# Designing an antibody against oyster transmembrane protein 254

The target is transmembrane protein 254 from Ostreidae, the oyster family, possibly just one domain of it. The binder is an antibody Fv, with heavy (HC) and light (LC) chains each numbered sequentially.

Target sequence: MADANYFRFVNVGWAILISTGLAVLAWSYHDPEGIPWIFGPLGQLGTFLGKTYPKVIKNIYYGTIVIHVLEALYSIKVCSDKGLSSSATGKWFLQTFVFGFASFLQLNKAKKVKLT

Starting design: VH: DVQLQESGPSLVKPSQTLSLTCSVTGDLSIFNVWSWIRKFPGNRLEYMGYVYFGGITSYNPSLKSRISITRDTSKNQYYLDLNSVTTEDTATYYCANQSDGYWGQGTLVTVSA VL: DIVLTQSPATLSVTPGNSVSLSCRASQSVDKYLHWYQQKSHESPRLLIKYAKKSMSGIPSRFSGSGSGTDFTLSINSVETEDFGMYFCQQLYDPPYTFGGGTKLEIK

The site is largely helical. It includes the target's hydrophobic L45 and F48, the acidic loop residues D31 and E33, and a stretch from G50 to K58 containing three lysines. Binder residues always carry HC or LC, and unprefixed residues belong to the target.

All structures and outcomes here are model predictions, untested by experiment. Each mutant is made from, and compared with, the best design so far, called the parent.

## Mutant 1

What does HC Y52→E do in CDR-H2?

Result: The mutation is predicted to be advantageous, and this mutant becomes the parent. The tyrosine rests against F48. Glutamate keeps that contact and adds a hydrogen bond to Y53, probably because its methylenes can lie along one ring while its carboxylate reaches the other's hydroxyl.

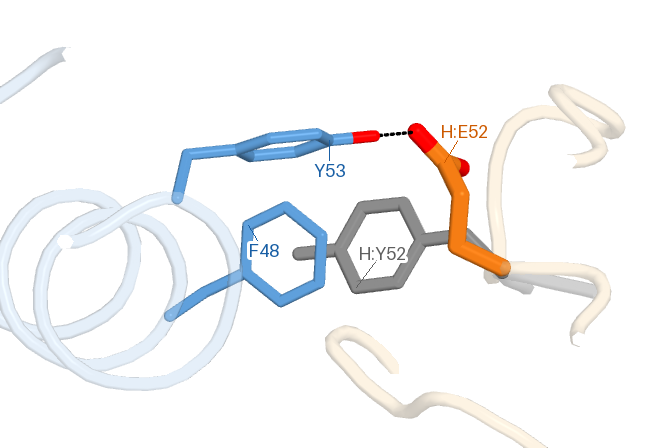
HC Y52→E near F48 and Y53, with the old binder laid onto the new pose (old side chain gray, new one orange, target residues blue). Only one of the repeated predictions is pictured each time, with dashes for its possible hydrogen bonds; some don't hold up in repeat predictions, and the text doesn't count them.

## Mutant 2

How does the complex respond to HC F31→E with LC Y92→V?

Result: The pair is predicted to be severely damaging, so the parent stays. In the parent, HC F31 covers Q44, L45 and F48, while LC Y92 lies against P54, K55 and K58. The mutant cannot be placed reliably, so its contacts are unknown. A charge facing hydrophobic residues and a valine too short to replace a ring are both plausible causes.

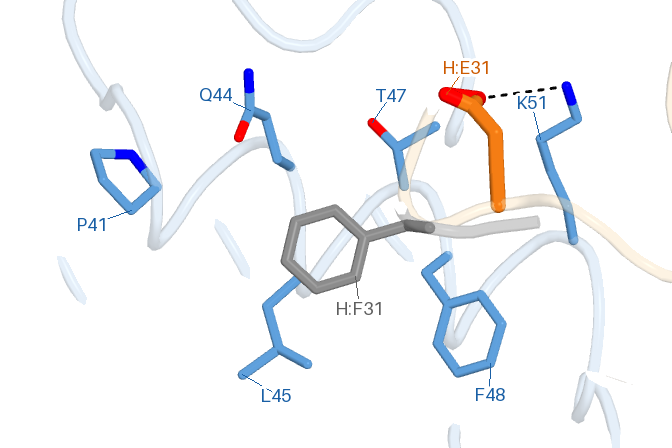
HC F31→E with Q44, L45 and F48.

## Mutant 3

What follows from combining HC N32→D, HC G54→F and LC Y50→F?

Result: Together they are predicted to stabilize the complex, and all three are carried forward. HC F54 meets L45 and F48, where glycine made no lasting contact. LC F50 settles against E33 and K51, which tyrosine only grazed, and HC 32 remains marginal to F48.

Elsewhere, LC Y32 gains a hydrogen bond to the G50 backbone and LC K53 a salt bridge to D31. HC F53 leaves F48, and HC D100 loses both a salt bridge to K51 and its unfavorable closeness to E33. Extra hydrophobic burial is a likely benefit, but no mutation is isolated.

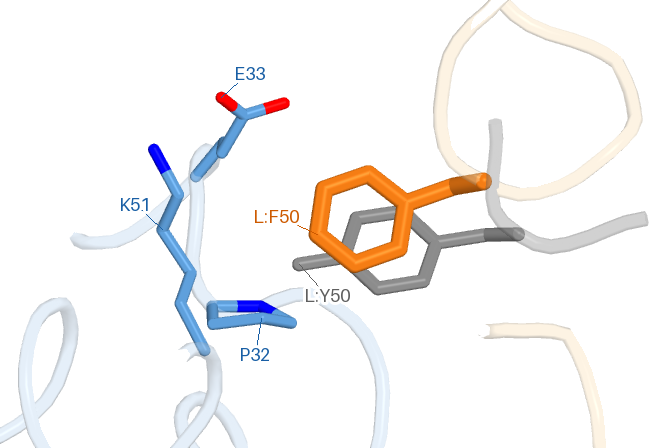
LC Y50→F beside P32, E33 and K51.

## Mutant 4

How do HC I56→H, LC Y32→F and LC Y92→R fare together?

Result: This mutant is predicted to bind much more weakly and is dropped. Without its hydroxyl, LC F32 still touches P54 but cannot hydrogen-bond to G50. LC R92 only brushes P54 and gives up the tyrosine's contact with K55, perhaps because a positive charge suits this lysine-rich stretch poorly. HC 56 stays peripheral to Y53. Contacts of HC V33 with T52 and LC D93 with K55 also suffer, and the LC K53 salt bridge to E33 breaks.

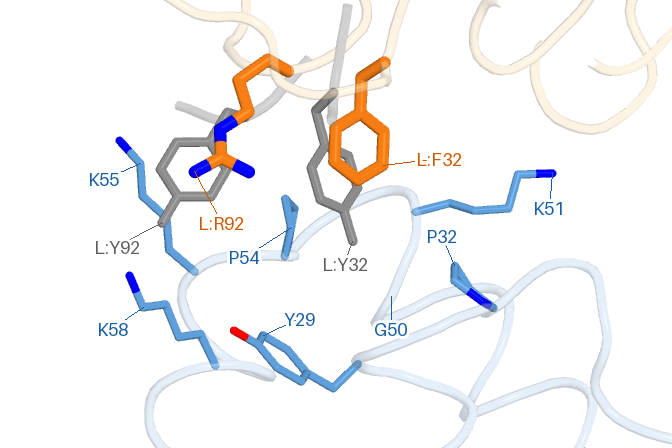
LC Y32→F and LC Y92→R near G50, P54 and K55.

## Mutant 5

What is the effect of HC E52→A plus LC P94→L?

Result: The combination is expected to hurt badly, and neither mutation is kept. No dependable binding geometry emerges. Alanine cannot supply the glutamate's hydrogen bond to Y53 and offers F48 less surface. LC P94 has no persistent target contact, but replacing a proline could reshape CDR-L3, so either mutation may be responsible.

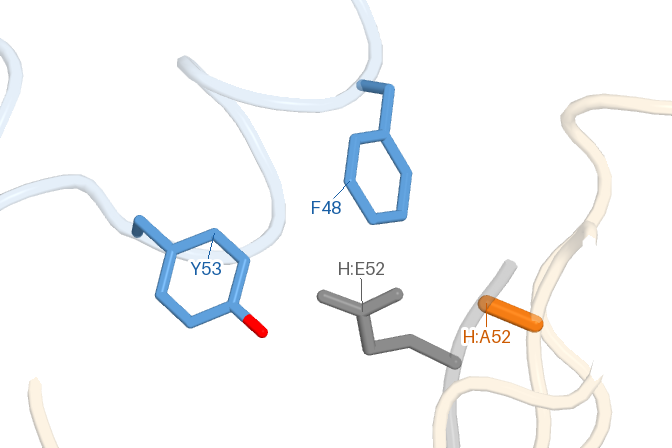
HC E52→A with F48 and Y53.

## Mutant 6

What happens when HC Y50→F accompanies LC F50→Y?

Result: The exchange is predicted to be tolerated, without displacing the parent. HC 50 trades a faint contact with Y53 for packing against T52, while LC 50 keeps E33 but lets go of K51. Salt bridges form from HC D100 to K51 and from LC D30 to K58, whereas the links from LC Y32 to G50 and from LC K53 to D31 vanish. Gains and losses appear to cancel.

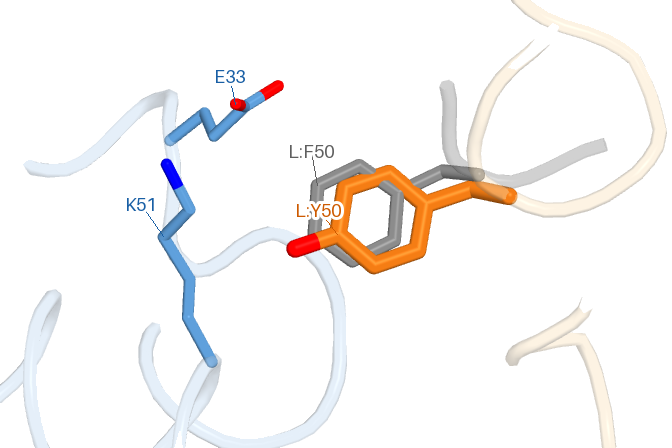
LC F50→Y beside E33 and K51.

## Mutant 7

How does HC F31→Y with HC E52→V compare with the parent?

Result: These mutations are predicted to destabilize the complex and are discarded. Valine cannot hydrogen-bond to Y53 and scarcely reaches F48. HC Y31 retains F48 but not Q44 or L45, HC F54 loses L45 and F48, and LC Y32 loses its bond to G50. New light-chain bonds to Y29 and K58 evidently do not compensate. Losing the glutamate may loosen the whole patch, though the two mutations are not separated.

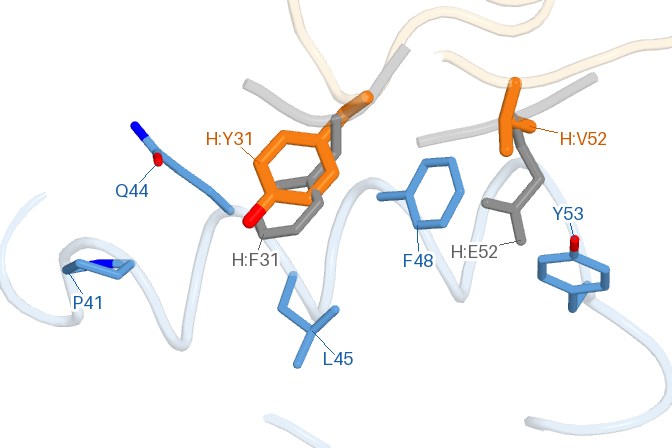
HC F31→Y and HC E52→V near Q44, L45, F48 and Y53.

## Mutant 8

What comes of HC I56→L, LC K49→R and LC D93→E?

Result: No real change in binding is predicted, and the parent stands. Each replacement preserves its chemistry. Framework residue LC 49 still touches E33 and pairs with its charge, and HC 56 still skims Y53. LC E93 keeps the salt bridge to K55, although it no longer nestles against that side chain.

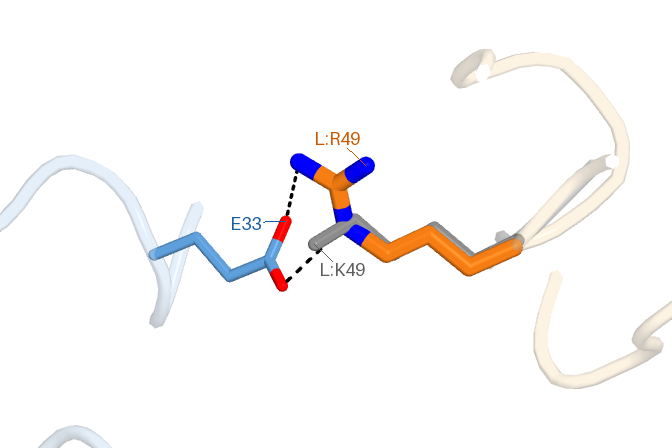
LC K49→R opposite E33.

## Mutant 9

Where do HC I30→Q, HC E52→Y and LC F50→Y lead?

Result: The set is predicted to be highly damaging and is not retained. Restoring tyrosine at HC 52 preserves the F48 contact but removes that position's hydrogen bond to Y53, reversing mutant 1. HC Q30 loses the isoleucine's light touch on Q44, and LC Y50 only grazes P32, E33 and K51.

The binder also shifts. HC Y50 now engages F48, T52 and Y53, but HC F31 comes off L45 and F48, and HC V33 off T52. That lost packing probably contributes.

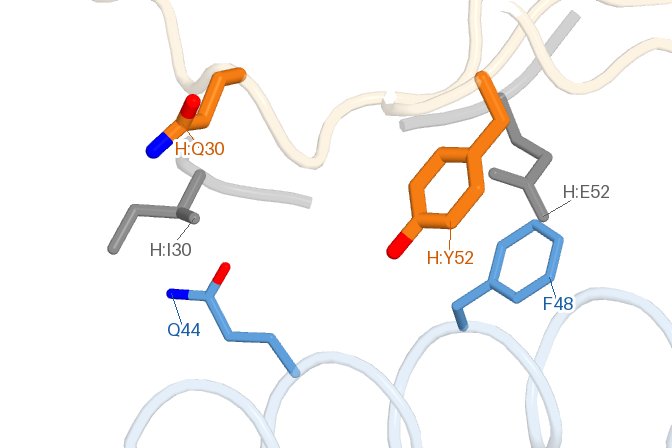
HC E52→Y and HC I30→Q near F48 and Q44, with the old binder laid onto the new pose.

## Mutant 10

Does LC K31→R alone make a difference?

Result: It is predicted to be neutral, so lysine stays. Lysine hydrogen-bonds to the H30 backbone. Arginine's broader head keeps that bond, adds one to the Y29 backbone and leans on H30. These extra contacts do not explain the unchanged outcome.

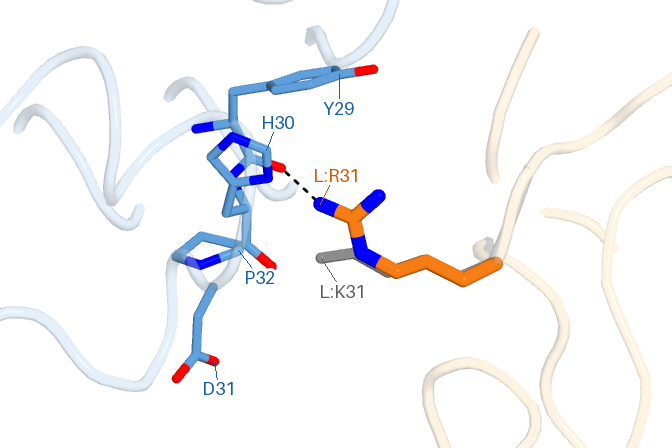
LC K31→R beside Y29 and H30.

## Mutant 11

What does LC D30→E do alongside LC K49→R?

Result: The pair is expected to help, and the mutant becomes the new parent. LC D30 has no stable contact in the outgoing parent, whereas glutamate, one methylene longer, forms a salt bridge with K58. LC R49 engages E33 just as lysine does. The added reach at LC 30 is therefore the likelier explanation.

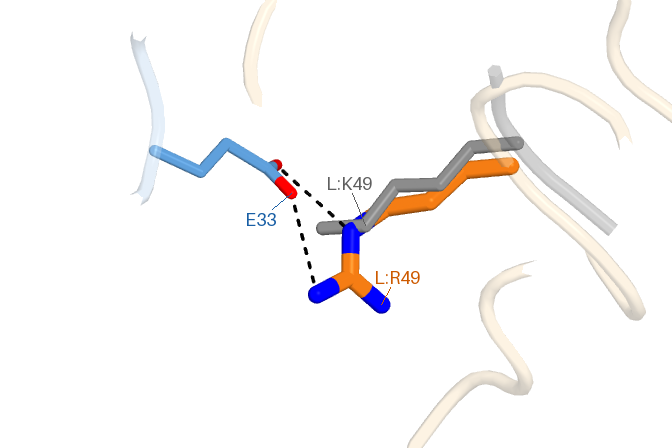
LC K49→R with E33.

## Mutant 12

How does the design take HC I30→V, HC F31→Y and LC R49→K?

Result: The trio is predicted to be tolerated, and the parent remains. HC 30 still just brushes Q44, HC Y31 covers Q44, L45 and F48 as phenylalanine does, and LC K49 maintains the salt bridge to E33.

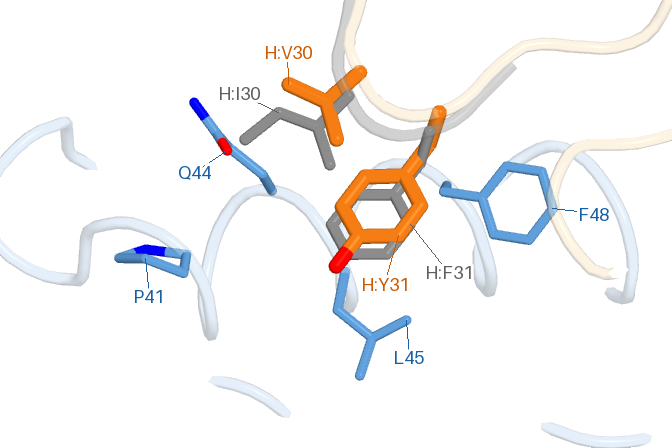
HC F31→Y and HC I30→V near Q44, L45 and F48.

## Mutant 13

What about HC I30→V and HC F31→Y without the light-chain mutation?

Result: Predicted binding is again about the same, and neither is adopted. Both positions keep their contacts. Since tyrosine fits at HC 31 here, the loss in mutant 7 more likely stems from HC E52→V.

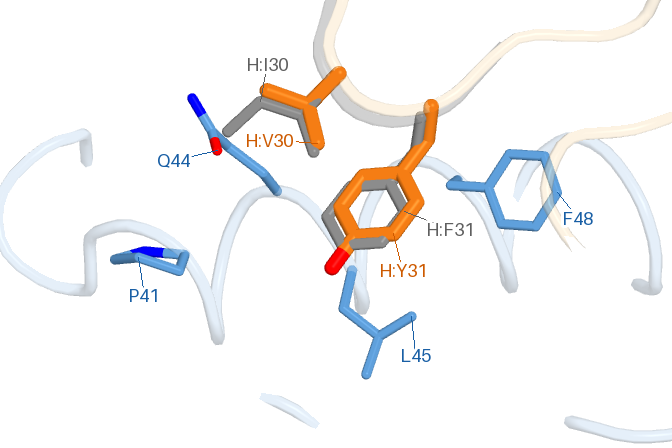
HC F31→Y and HC I30→V facing Q44, L45 and F48.

## Mutant 14

And what does LC R49→K do by itself?

Result: The reversion is expected neither to help nor to hurt, so arginine remains. Either positive side chain lies against E33 and forms the salt bridge. This points to LC D30→E as the source of mutant 11's gain.

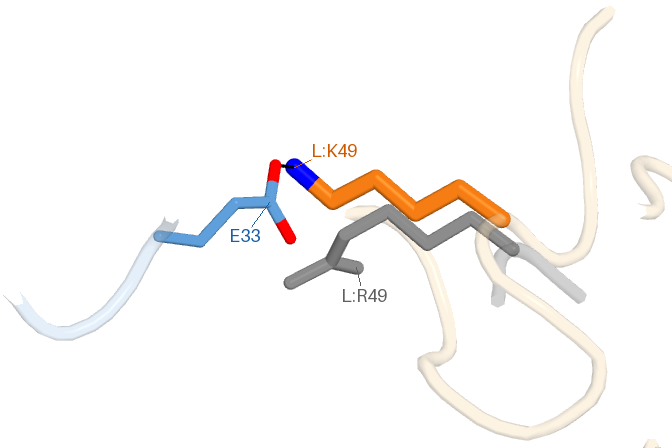
LC R49→K opposite E33.

## Mutant 15

What is the outcome of HC I30→R, HC F31→L and LC F50→E?

Result: Weaker binding is predicted, and the mutant is set aside. LC E50 replaces a ring lying against E33 and K51 with a negative charge near E33, which probably repels it. Nearby, LC K53 loses its salt bridge to E33, and LC Y32 loses G50 and K51. HC L31 holds L45 and F48 but not Q44, while HC R30 swaps a slight contact with Q44 for one with E33. The blame may be shared.

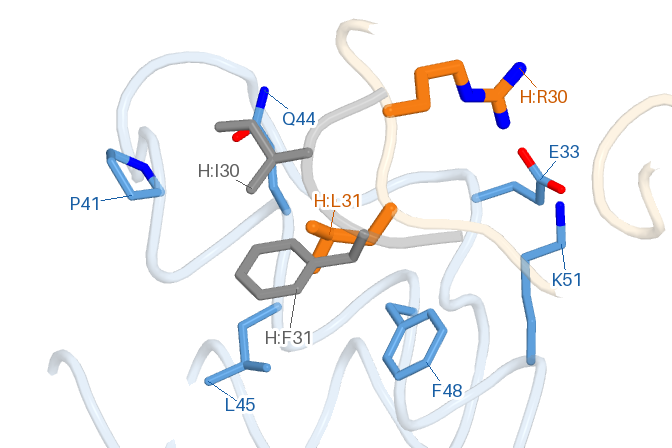
HC F31→L and HC I30→R with E33, Q44, L45 and F48.

## Mutant 16

What results from HC F31→Y, LC M55→N and LC Y96→W?

Result: This mutant is predicted to bind more tightly, and all three mutations are kept. At LC 96, tyrosine's hydrogen bond to the T52 backbone gives way to a larger ring pressed against T52. HC Y31 preserves the contacts with Q44, L45 and F48, and LC 55 makes no consistent contact before or after. Because HC F31→Y appeared neutral in mutants 12 and 13, tryptophan is the leading explanation, but an indirect effect of LC N55 remains possible.

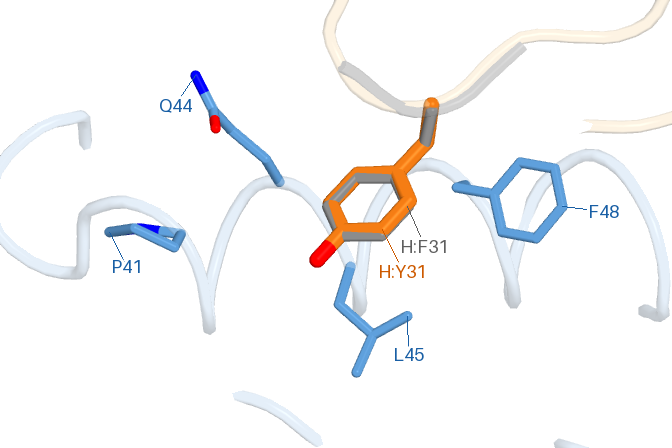
HC F31→Y against Q44, L45 and F48.

## The final design

Mutant 16 is the best design overall. It is predicted to bind far more tightly than the start, although the modelled interface is only moderately certain. It carries HC F31→Y, HC N32→D, HC Y52→E, HC G54→F, LC D30→E, LC K49→R, LC Y50→F, LC M55→N and LC Y96→W.

Final sequence: VH: DVQLQESGPSLVKPSQTLSLTCSVTGDLSIYDVWSWIRKFPGNRLEYMGYVEFFGITSYNPSLKSRISITRDTSKNQYYLDLNSVTTEDTATYYCANQSDGYWGQGTLVTVSA VL: DIVLTQSPATLSVTPGNSVSLSCRASQSVEKYLHWYQQKSHESPRLLIRFAKKSNSGIPSRFSGSGSGTDFTLSINSVETEDFGMYFCQQLYDPPWTFGGGTKLEIK

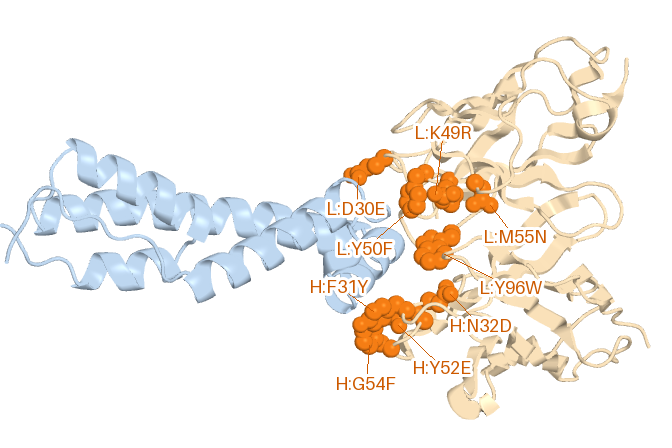
The whole final complex, with the target pale blue, the binder pale orange and side chains that differ from the start as orange spheres.

## What this target wants

The predictions favor hydrophobic cover for L45 and F48, supplied by phenylalanine or tyrosine at HC 31 and phenylalanine at HC 54. Beside them, the best-supported choice is glutamate at HC 52, which touches F48 while hydrogen-bonding to Y53.

Along G50 to K55, the favored designs use rings: LC Y32 with its hydroxyl bonded to G50, LC F50 against K51, LC Y92 over P54 and K55, and LC W96 joining HC V33 at T52. Complementary charges complete the interface. Lysine or arginine at LC 49 and lysine at LC 53 meet the acidic D31 and E33 loop, glutamate at LC 30 reaches K58, and an acid at LC 93 pairs with K55.

The predictions argue against replacing HC E52 with alanine, valine or tyrosine. On the weaker evidence of combined mutations, they also disfavor an acid at HC 31 or LC 50, losing the LC Y32 hydroxyl, and valine or arginine in place of LC Y92.